# Designing a minibinder for a superoxide dismutase

The target is superoxide dismutase from Candidatus Uhrbacteria, possibly one domain of it.

Target sequence: MFSLPSLPFDSNALKEFLSKETFDYHHGKHHAGYVATLNAMIENTPWAEKTLEKIIEGTRGNTPSIFHPAAQHFNHAFFWNCLSSETQSIPESLQKRLSASFKSENEFTRIFTDTALALFGSGWIWLVQNPDTTLGILSTTNAETPVATSQKPLLTLDLWEHAYYIDYRNDRARFVENFWNHINWNYVTSLLS

Starting binder: MTEKDVEYYARAMSEENQLQFLEAAENGDEEKMEFFLLEFLPPDEELFDAMVEYLREKYRRER

Predicted structure:
């Protein structure tokens, strides 16, 4: 059975990016709701004994009532860890990997931003590590996630309206622009292999 | 469930998505209504009903 993880920062610590009110609902209602739904769906099933990753893997494409809350629980928990109340510089080891895969750090930022703004509707934008150790950028629709695929998630941003509409209205570009100053680059770097 | 929650979720949803939500509710599109209950609203039937009523009033006045 799963629990709602605590935010890894005070809910008012990122107010230049996202308001306390947004976190109170996004974490306290939306994420909590996914956890509650997941637990209700897996109770008294073999899934109750599985890890979140195994549930996502086993239900993708066949059991949307379990896959959806399981994937959204993972995506939101991962997203919170990607955020920082302090501006961090990108560690040198990650800078080298980004330059190798995208030509430069600036080109990485441009592609990530362009891909995030091009996503039609709701979903997520991701930085991932491929099996050949190169890095890639992808967007996923709705609850989809790179978890339990050949790609390893390193960074994500929630592009659902519930993530930004209170603070930014229809200005997704400004939401993405402000995101760059609030990424936990140390966490992202720790996930490299 | 409070009037505060209804006002929050109304502010957190674009007009395009508000209209799609209302259309799904009025047409009895259960699959699309379930999507909105999972992704735009927490799983709360009272909130769902309150949101439908709120949006009906909003868009009735605008006609």
């Amino acid at each position: 059975m799963f629990s709602l993880p605590s935010l890894p920062f005070d809910s008012n610590a990122l107010k230049e990016f996202l308001s306390k009110e947004t976190f109170d609902y996004h974490h306290g209602k939306h994420h909590a709701g996914y956890v509650a739904t997941l637990n209700a769906m897996i109770e008294n099933t073999p899934w109750a004994e599985k890890t979140l990753e195994k549930i996502i893997e086993g239900t993708r494409g066949n059991t949307p009532s379990i896959f959806h809350p399981a994937a959204q629980h993972f995506n939101h928990a991962f997203f919170w860890n990607c955020l920082s109340s302090e501006t961090q510089s990108i560690p040198e080891s990650l800078q080298k990997r980004l330059s190798a895969s995208f030509k430069s750090e600036n080109e990485f930022t441009r592609i990530f931003t362009d891909t995030a703004l091009a996503l039609f509707g709701s979903g997520w934008i991701w930085l991932v590590q491929n099996p050949d150790t190169t890095l890639g950028i992808l967007s996923t629709t709705n609850a989809e996630t790179p978890v339990a695929t050949s790609q390893k998630p390193l960074l994500t941003l929630d592009l659902w309206e519930h993530a930004y509409y209170i603070d930014y209205r229809n200005d997704r570009a400004r939401f993405v622009e402000n995101f760059w100053n609030h990424i936990n680059w140390n966490y992202v770097t720790s996930l490299l292999s | 469930m409070t009037e505060k929650d209804v006002e929050y979720y109304a502010r957190a949803m674009s007009e395009e998505n508000q209209l799609q939500f209302l259309e799904a509710a009025e047409n009895g599109d259960e699959e699309k209504m379930e999507f909105f209950l999972l992704e735009f609203l927490p799983p709360d039937e009272e909130l769902f009903d309150a949101m439908v009523e709120y949006l009906r009033e909003k868009y009735r006045r605008e006609r």

All structures and outcomes here come from computation, not from measured binding.

## E39→F/D49→E

What does E39→F/D49→E do, when binder E39 hydrogen-bonds to target Y34 and Q72 and rests against W160, while D49 has no lasting contact?

The modelled interaction gets stronger, and this becomes the working design. F39 gives up those hydrogen bonds but lies against target Q72, N142, A143 and W160, keeping a backbone bond to H162. E49 stays uninvolved, so added nonpolar contact at 39 is the likelier cause.

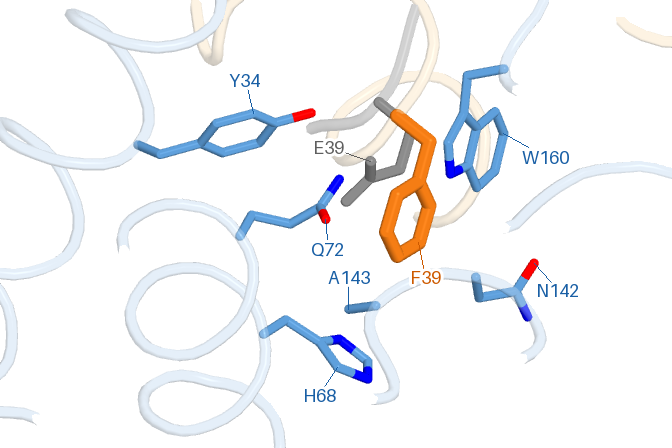
E39→F by target Y34, Q72 and W160, with the old side chain gray, the new orange and target residues blue. Dashes in these pictures mark polar contacts in a single prediction; only those that persist from model to model count as bonds in the text.

## M13→P/L38→I

Binder M13 grazes target E161 and Y165, and L38 bonds to Y34 through its backbone. How does M13→P/L38→I fare?

It underperforms badly in silico, with no reliable placement. Proline's rigidity or isoleucine's branching may distort the backbone near the interface.

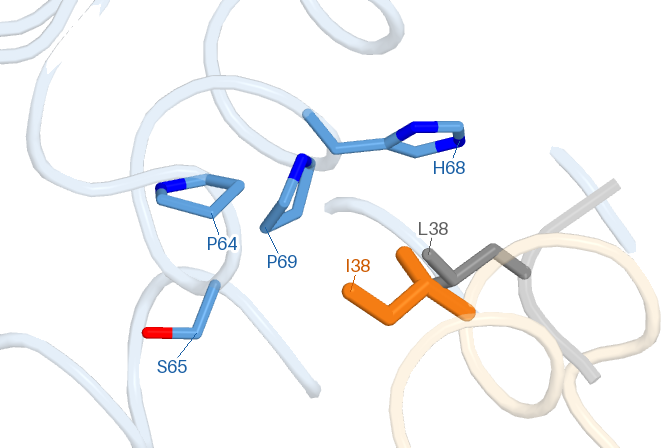
L38→I near target H68 and P69.

## A12→T/F35→N/L41→H

What about A12→T/F35→N/L41→H, where binder A12 meets target I166, F35 meets W160 and L41 brushes H30?

The modelled interaction gets much weaker, and the docking is uncertain. All three changes add polarity, which may spoil nonpolar packing.

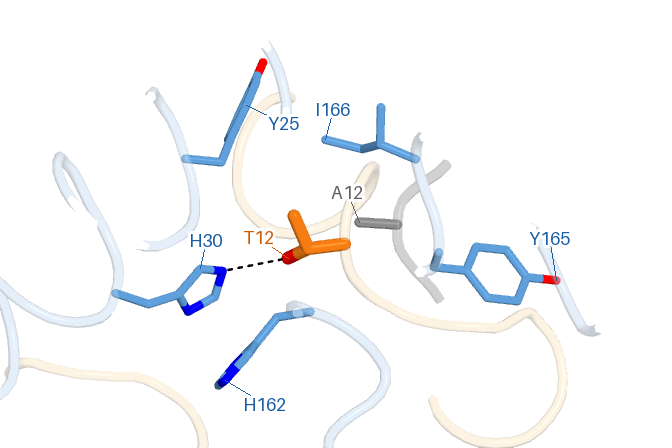
A12→T near target Y165 and I166.

## D5→I/F40→M/P43→H

Binder D5 hydrogen-bonds to target Y25, F40 leans on W160 and P43 sits against G33. What follows from D5→I/F40→M/P43→H?

The variant falls far behind in silico, without a dependable pose. Losing a hydrogen bond, an aromatic ring or proline's stiffness could each contribute.

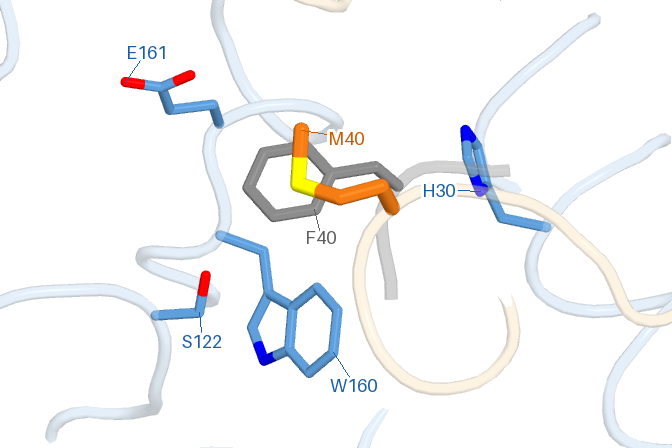
F40→M beside target W160 and E161.

## Y9→M/A12→N/M13→Y

How does Y9→M/A12→N/M13→Y compare, given that binder Y9 touches target Y25 and H30, A12 touches I166 and M13 skims E161 and Y165?

It underperforms by a wide margin in silico, and its position is unresolved. Asparagine may fit poorly against I166, though the other changes could also be responsible.

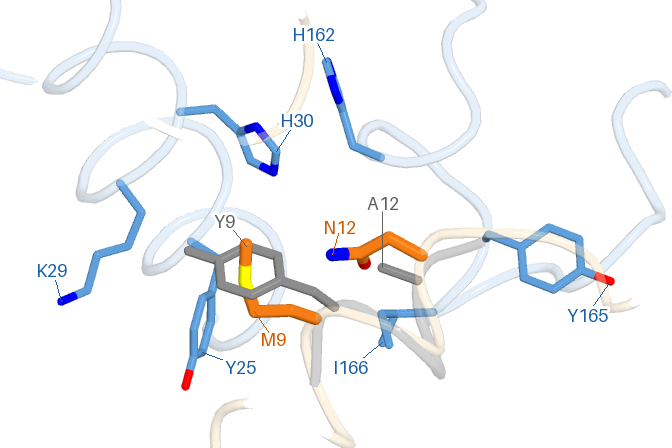
A12→N and Y9→M overlaid on the earlier pose, near target Y25, H30 and I166.

## A12→G/F39→M

Binder A12 contacts target I166, and F39 spans Q72, N142, A143 and W160. Where does A12→G/F39→M lead?

The modelled interaction weakens sharply, leaving no trustworthy arrangement. Glycine removes a methyl group and may loosen the first helix, while methionine is more flexible than phenylalanine.

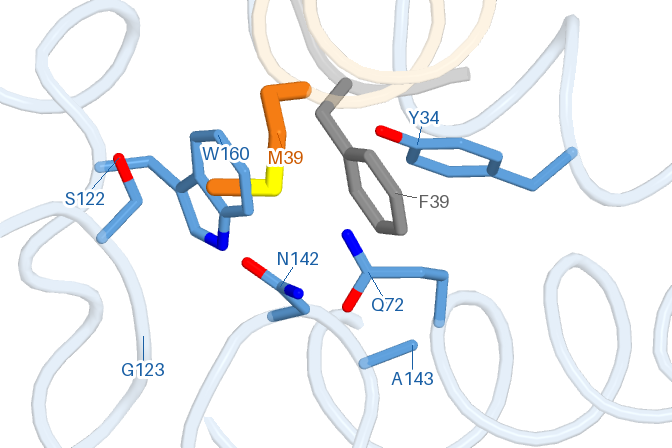
F39→M overlaid on the earlier pose, near target N142, A143 and W160.

## T2→S/Y9→E

And T2→S/Y9→E, with binder T2 making no stable contact and Y9 lying against target Y25 and H30?

It greatly outperforms the working design in silico and replaces it. E9 touches and hydrogen-bonds to target H30, while binder D5 gains packing with Y25 and a salt bridge to K29. The backbone bond to target Y34 passes from L38 to F39, which loses contact with Q72. S2 remains uninvolved, suggesting that glutamate suits this polar patch and lets its neighbours settle.

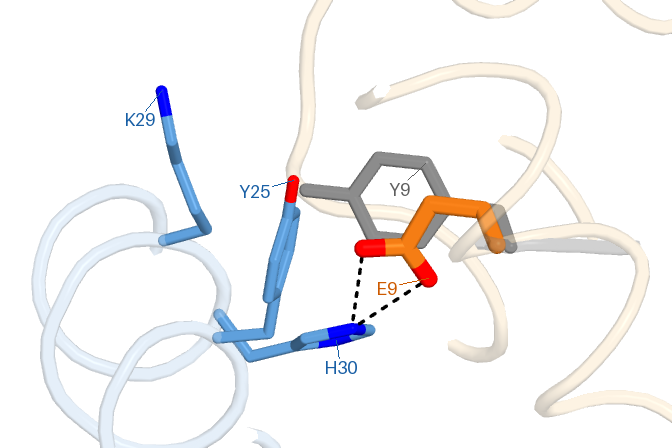
Y9→E beside target Y25, K29 and H30.

## Y8→M/F39→Q

Binder Y8 lies across target E21, Y25 and I166, and F39 now meets H68, N142, A143 and W160. What comes of Y8→M/F39→Q?

The variant underperforms heavily in silico and cannot be placed reliably. Both changes remove broad aromatic surfaces, and glutamine may be too polar beside W160.

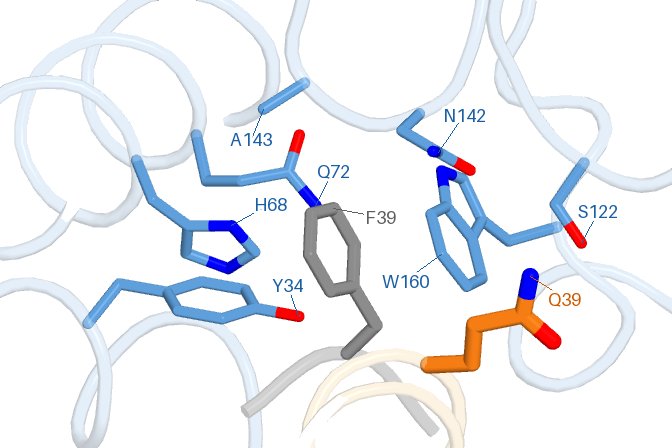
F39→Q overlaid on the earlier pose, near target H68 and W160.

## F40→W/L41→Q

What happens with F40→W/L41→Q, when binder F40 rests on target W160 and E161, and L41 only brushes H30?

The modelled interaction gets far weaker. W40 holds no lasting contact, while Q41 reaches target G33, Y34 and T37. Binder F39 shifts onto H30, losing H68 and its bond to Y34, and E9 loses its packing with H30. Tryptophan may be too bulky, displacing the segment.

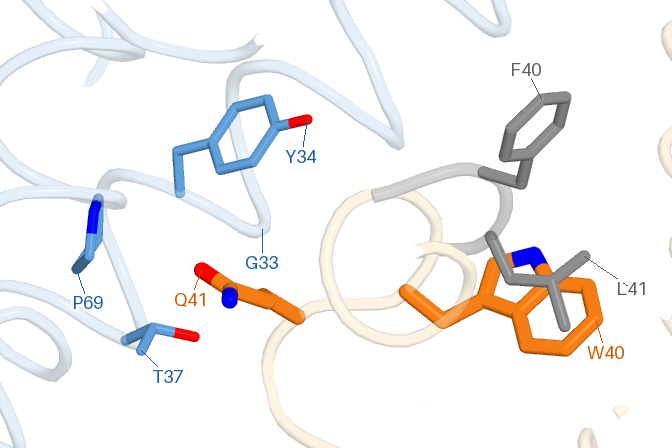
L41→Q and F40→W near target G33, Y34 and T37, with the old binder overlaid on the new pose.

## R11→K/N17→Q

Binder R11 forms a salt bridge with target E21, touches I166 and bonds through the backbone to the like-charged R169, while N17 hydrogen-bonds to E161. What is the effect of R11→K/N17→Q?

It underperforms severely in silico, with no settled pose. Both changes preserve general chemistry, so exact reach and hydrogen-bond geometry may matter.

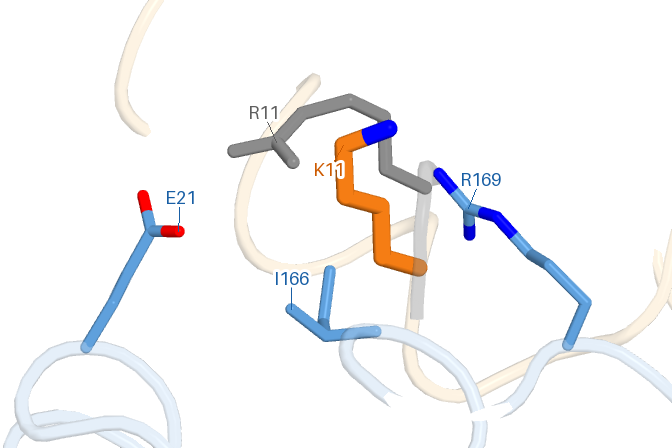
R11→K overlaid on the earlier pose, near target E21, I166 and R169.

## R11→N/A12→I

How about R11→N/A12→I, where both original binder residues touch target I166 and R11 pairs with E21?

The modelled interaction is much weaker and the placement doubtful. Asparagine cannot form the salt bridge, and isoleucine may crowd a space that fits alanine.

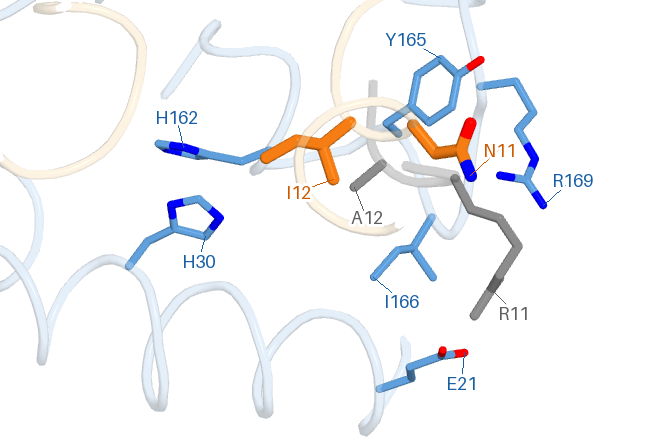
A12→I and R11→N near target E21, Y165 and I166.

## Q20→K/A25→V/F39→L

Binder Q20 and A25 have no regular target partners, whereas F39 meets H68, N142, A143 and W160. What does Q20→K/A25→V/F39→L bring?

The modelled interaction strengthens, and all three changes enter the working design. L39 keeps target H68, W160 and the backbone bond to Y34, but leaves N142 and A143. Binder F40 gains a backbone bond to H162. Compact leucine may seat the backbone better, although K20 and V25, still without contacts, could help indirectly.

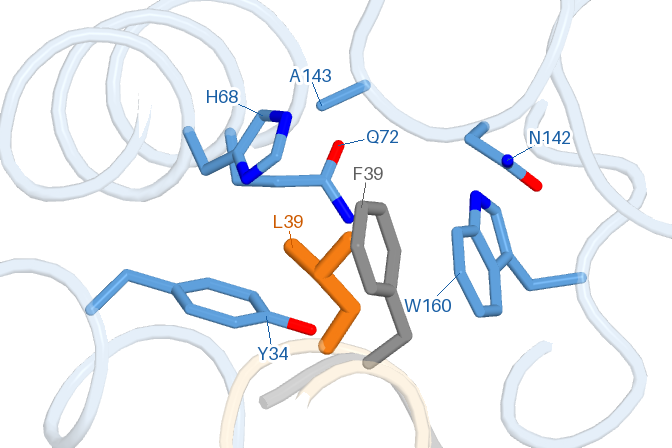
F39→L beside target Y34, H68 and W160.

## K4→F/F40→S/P43→A

What results from K4→F/F40→S/P43→A, given that binder K4 grazes target Y25, F40 presses on W160 and E161, and P43 meets G33 and Y34?

In silico, the variant underperforms markedly and finds no convincing position. Serine probably leaves a gap beside W160, and alanine may relax the loop.

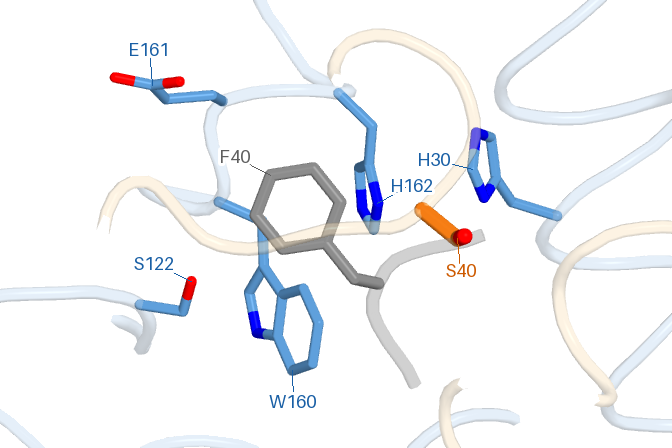
F40→S near target W160, E161 and H162.

## K4→Y/R11→D

Binder K4 lightly touches target Y25, and R11 pairs with E21 near R169. How does K4→Y/R11→D turn out?

The modelled interaction weakens greatly, with no credible docking. Aspartate might complement R169, but repulsion from E21 and the lost salt bridge plausibly outweigh that.

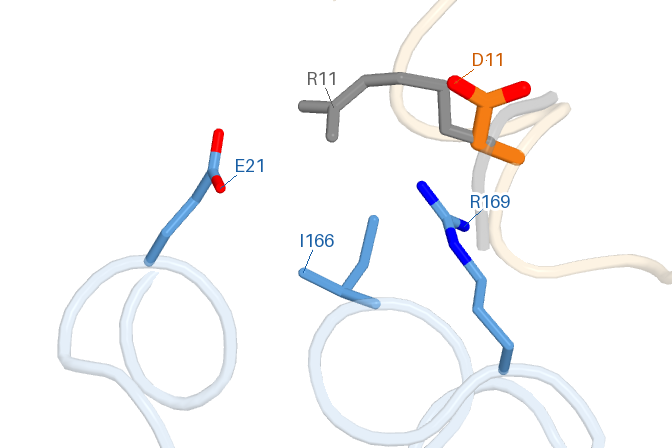
R11→D overlaid on the earlier pose, near target E21 and R169.

## Y8→N/P42→W

What of Y8→N/P42→W, with binder Y8 covering target E21, Y25 and I166, and P42 against K29 and H30?

It underperforms substantially in silico, and its pose is uncertain. Asparagine cannot cover tyrosine's footprint, and tryptophan may overfill proline's place.

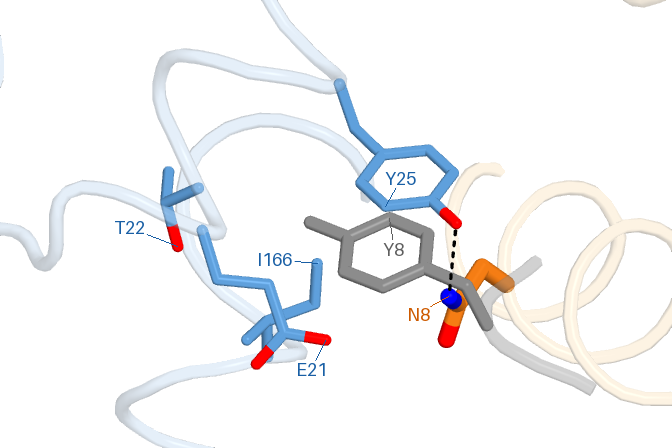
Y8→N near target E21, Y25 and I166.

## What the predictions favor

The best design carries T2→S/Y9→E/Q20→K/A25→V/E39→L/D49→E and far outperforms the start in silico, with a confidently predicted interface.

Final binder: MSEKDVEYEARAMSEENQLKFLEAVENGDEEKMEFFLLLFLPPDEELFEAMVEYLREKYRRER

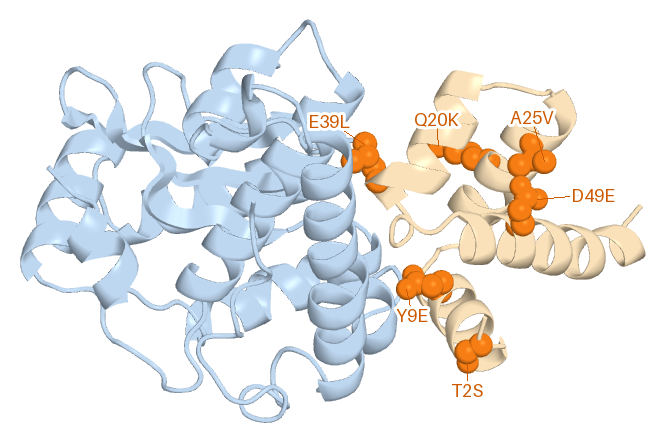
The final complex, with the target pale blue, the binder pale orange and changed side chains as orange spheres.

Every trial combined changes, so individual preferences are inferences. On the binder's first helix, the predictions favor acidic D5 and E9 facing target K29 and H30, aromatic Y8 over Y25, arginine at 11 for E21, and small A12 against I166. Binder S14 and N17 supply hydrogen bonds to target E161.

Around target W160, they favor nonpolar binder residues: F35, F40 and leucine at 39, or phenylalanine as a runner-up. Backbone bonds from this segment reach target Y34, H30 and H162, and binder P42 and P43 fit against the target's K29–Y34 stretch.

The predictions argue against replacing binder Y8 or R11, resizing A12 or F40, putting polar side chains at 35 or 39, and removing the loop prolines.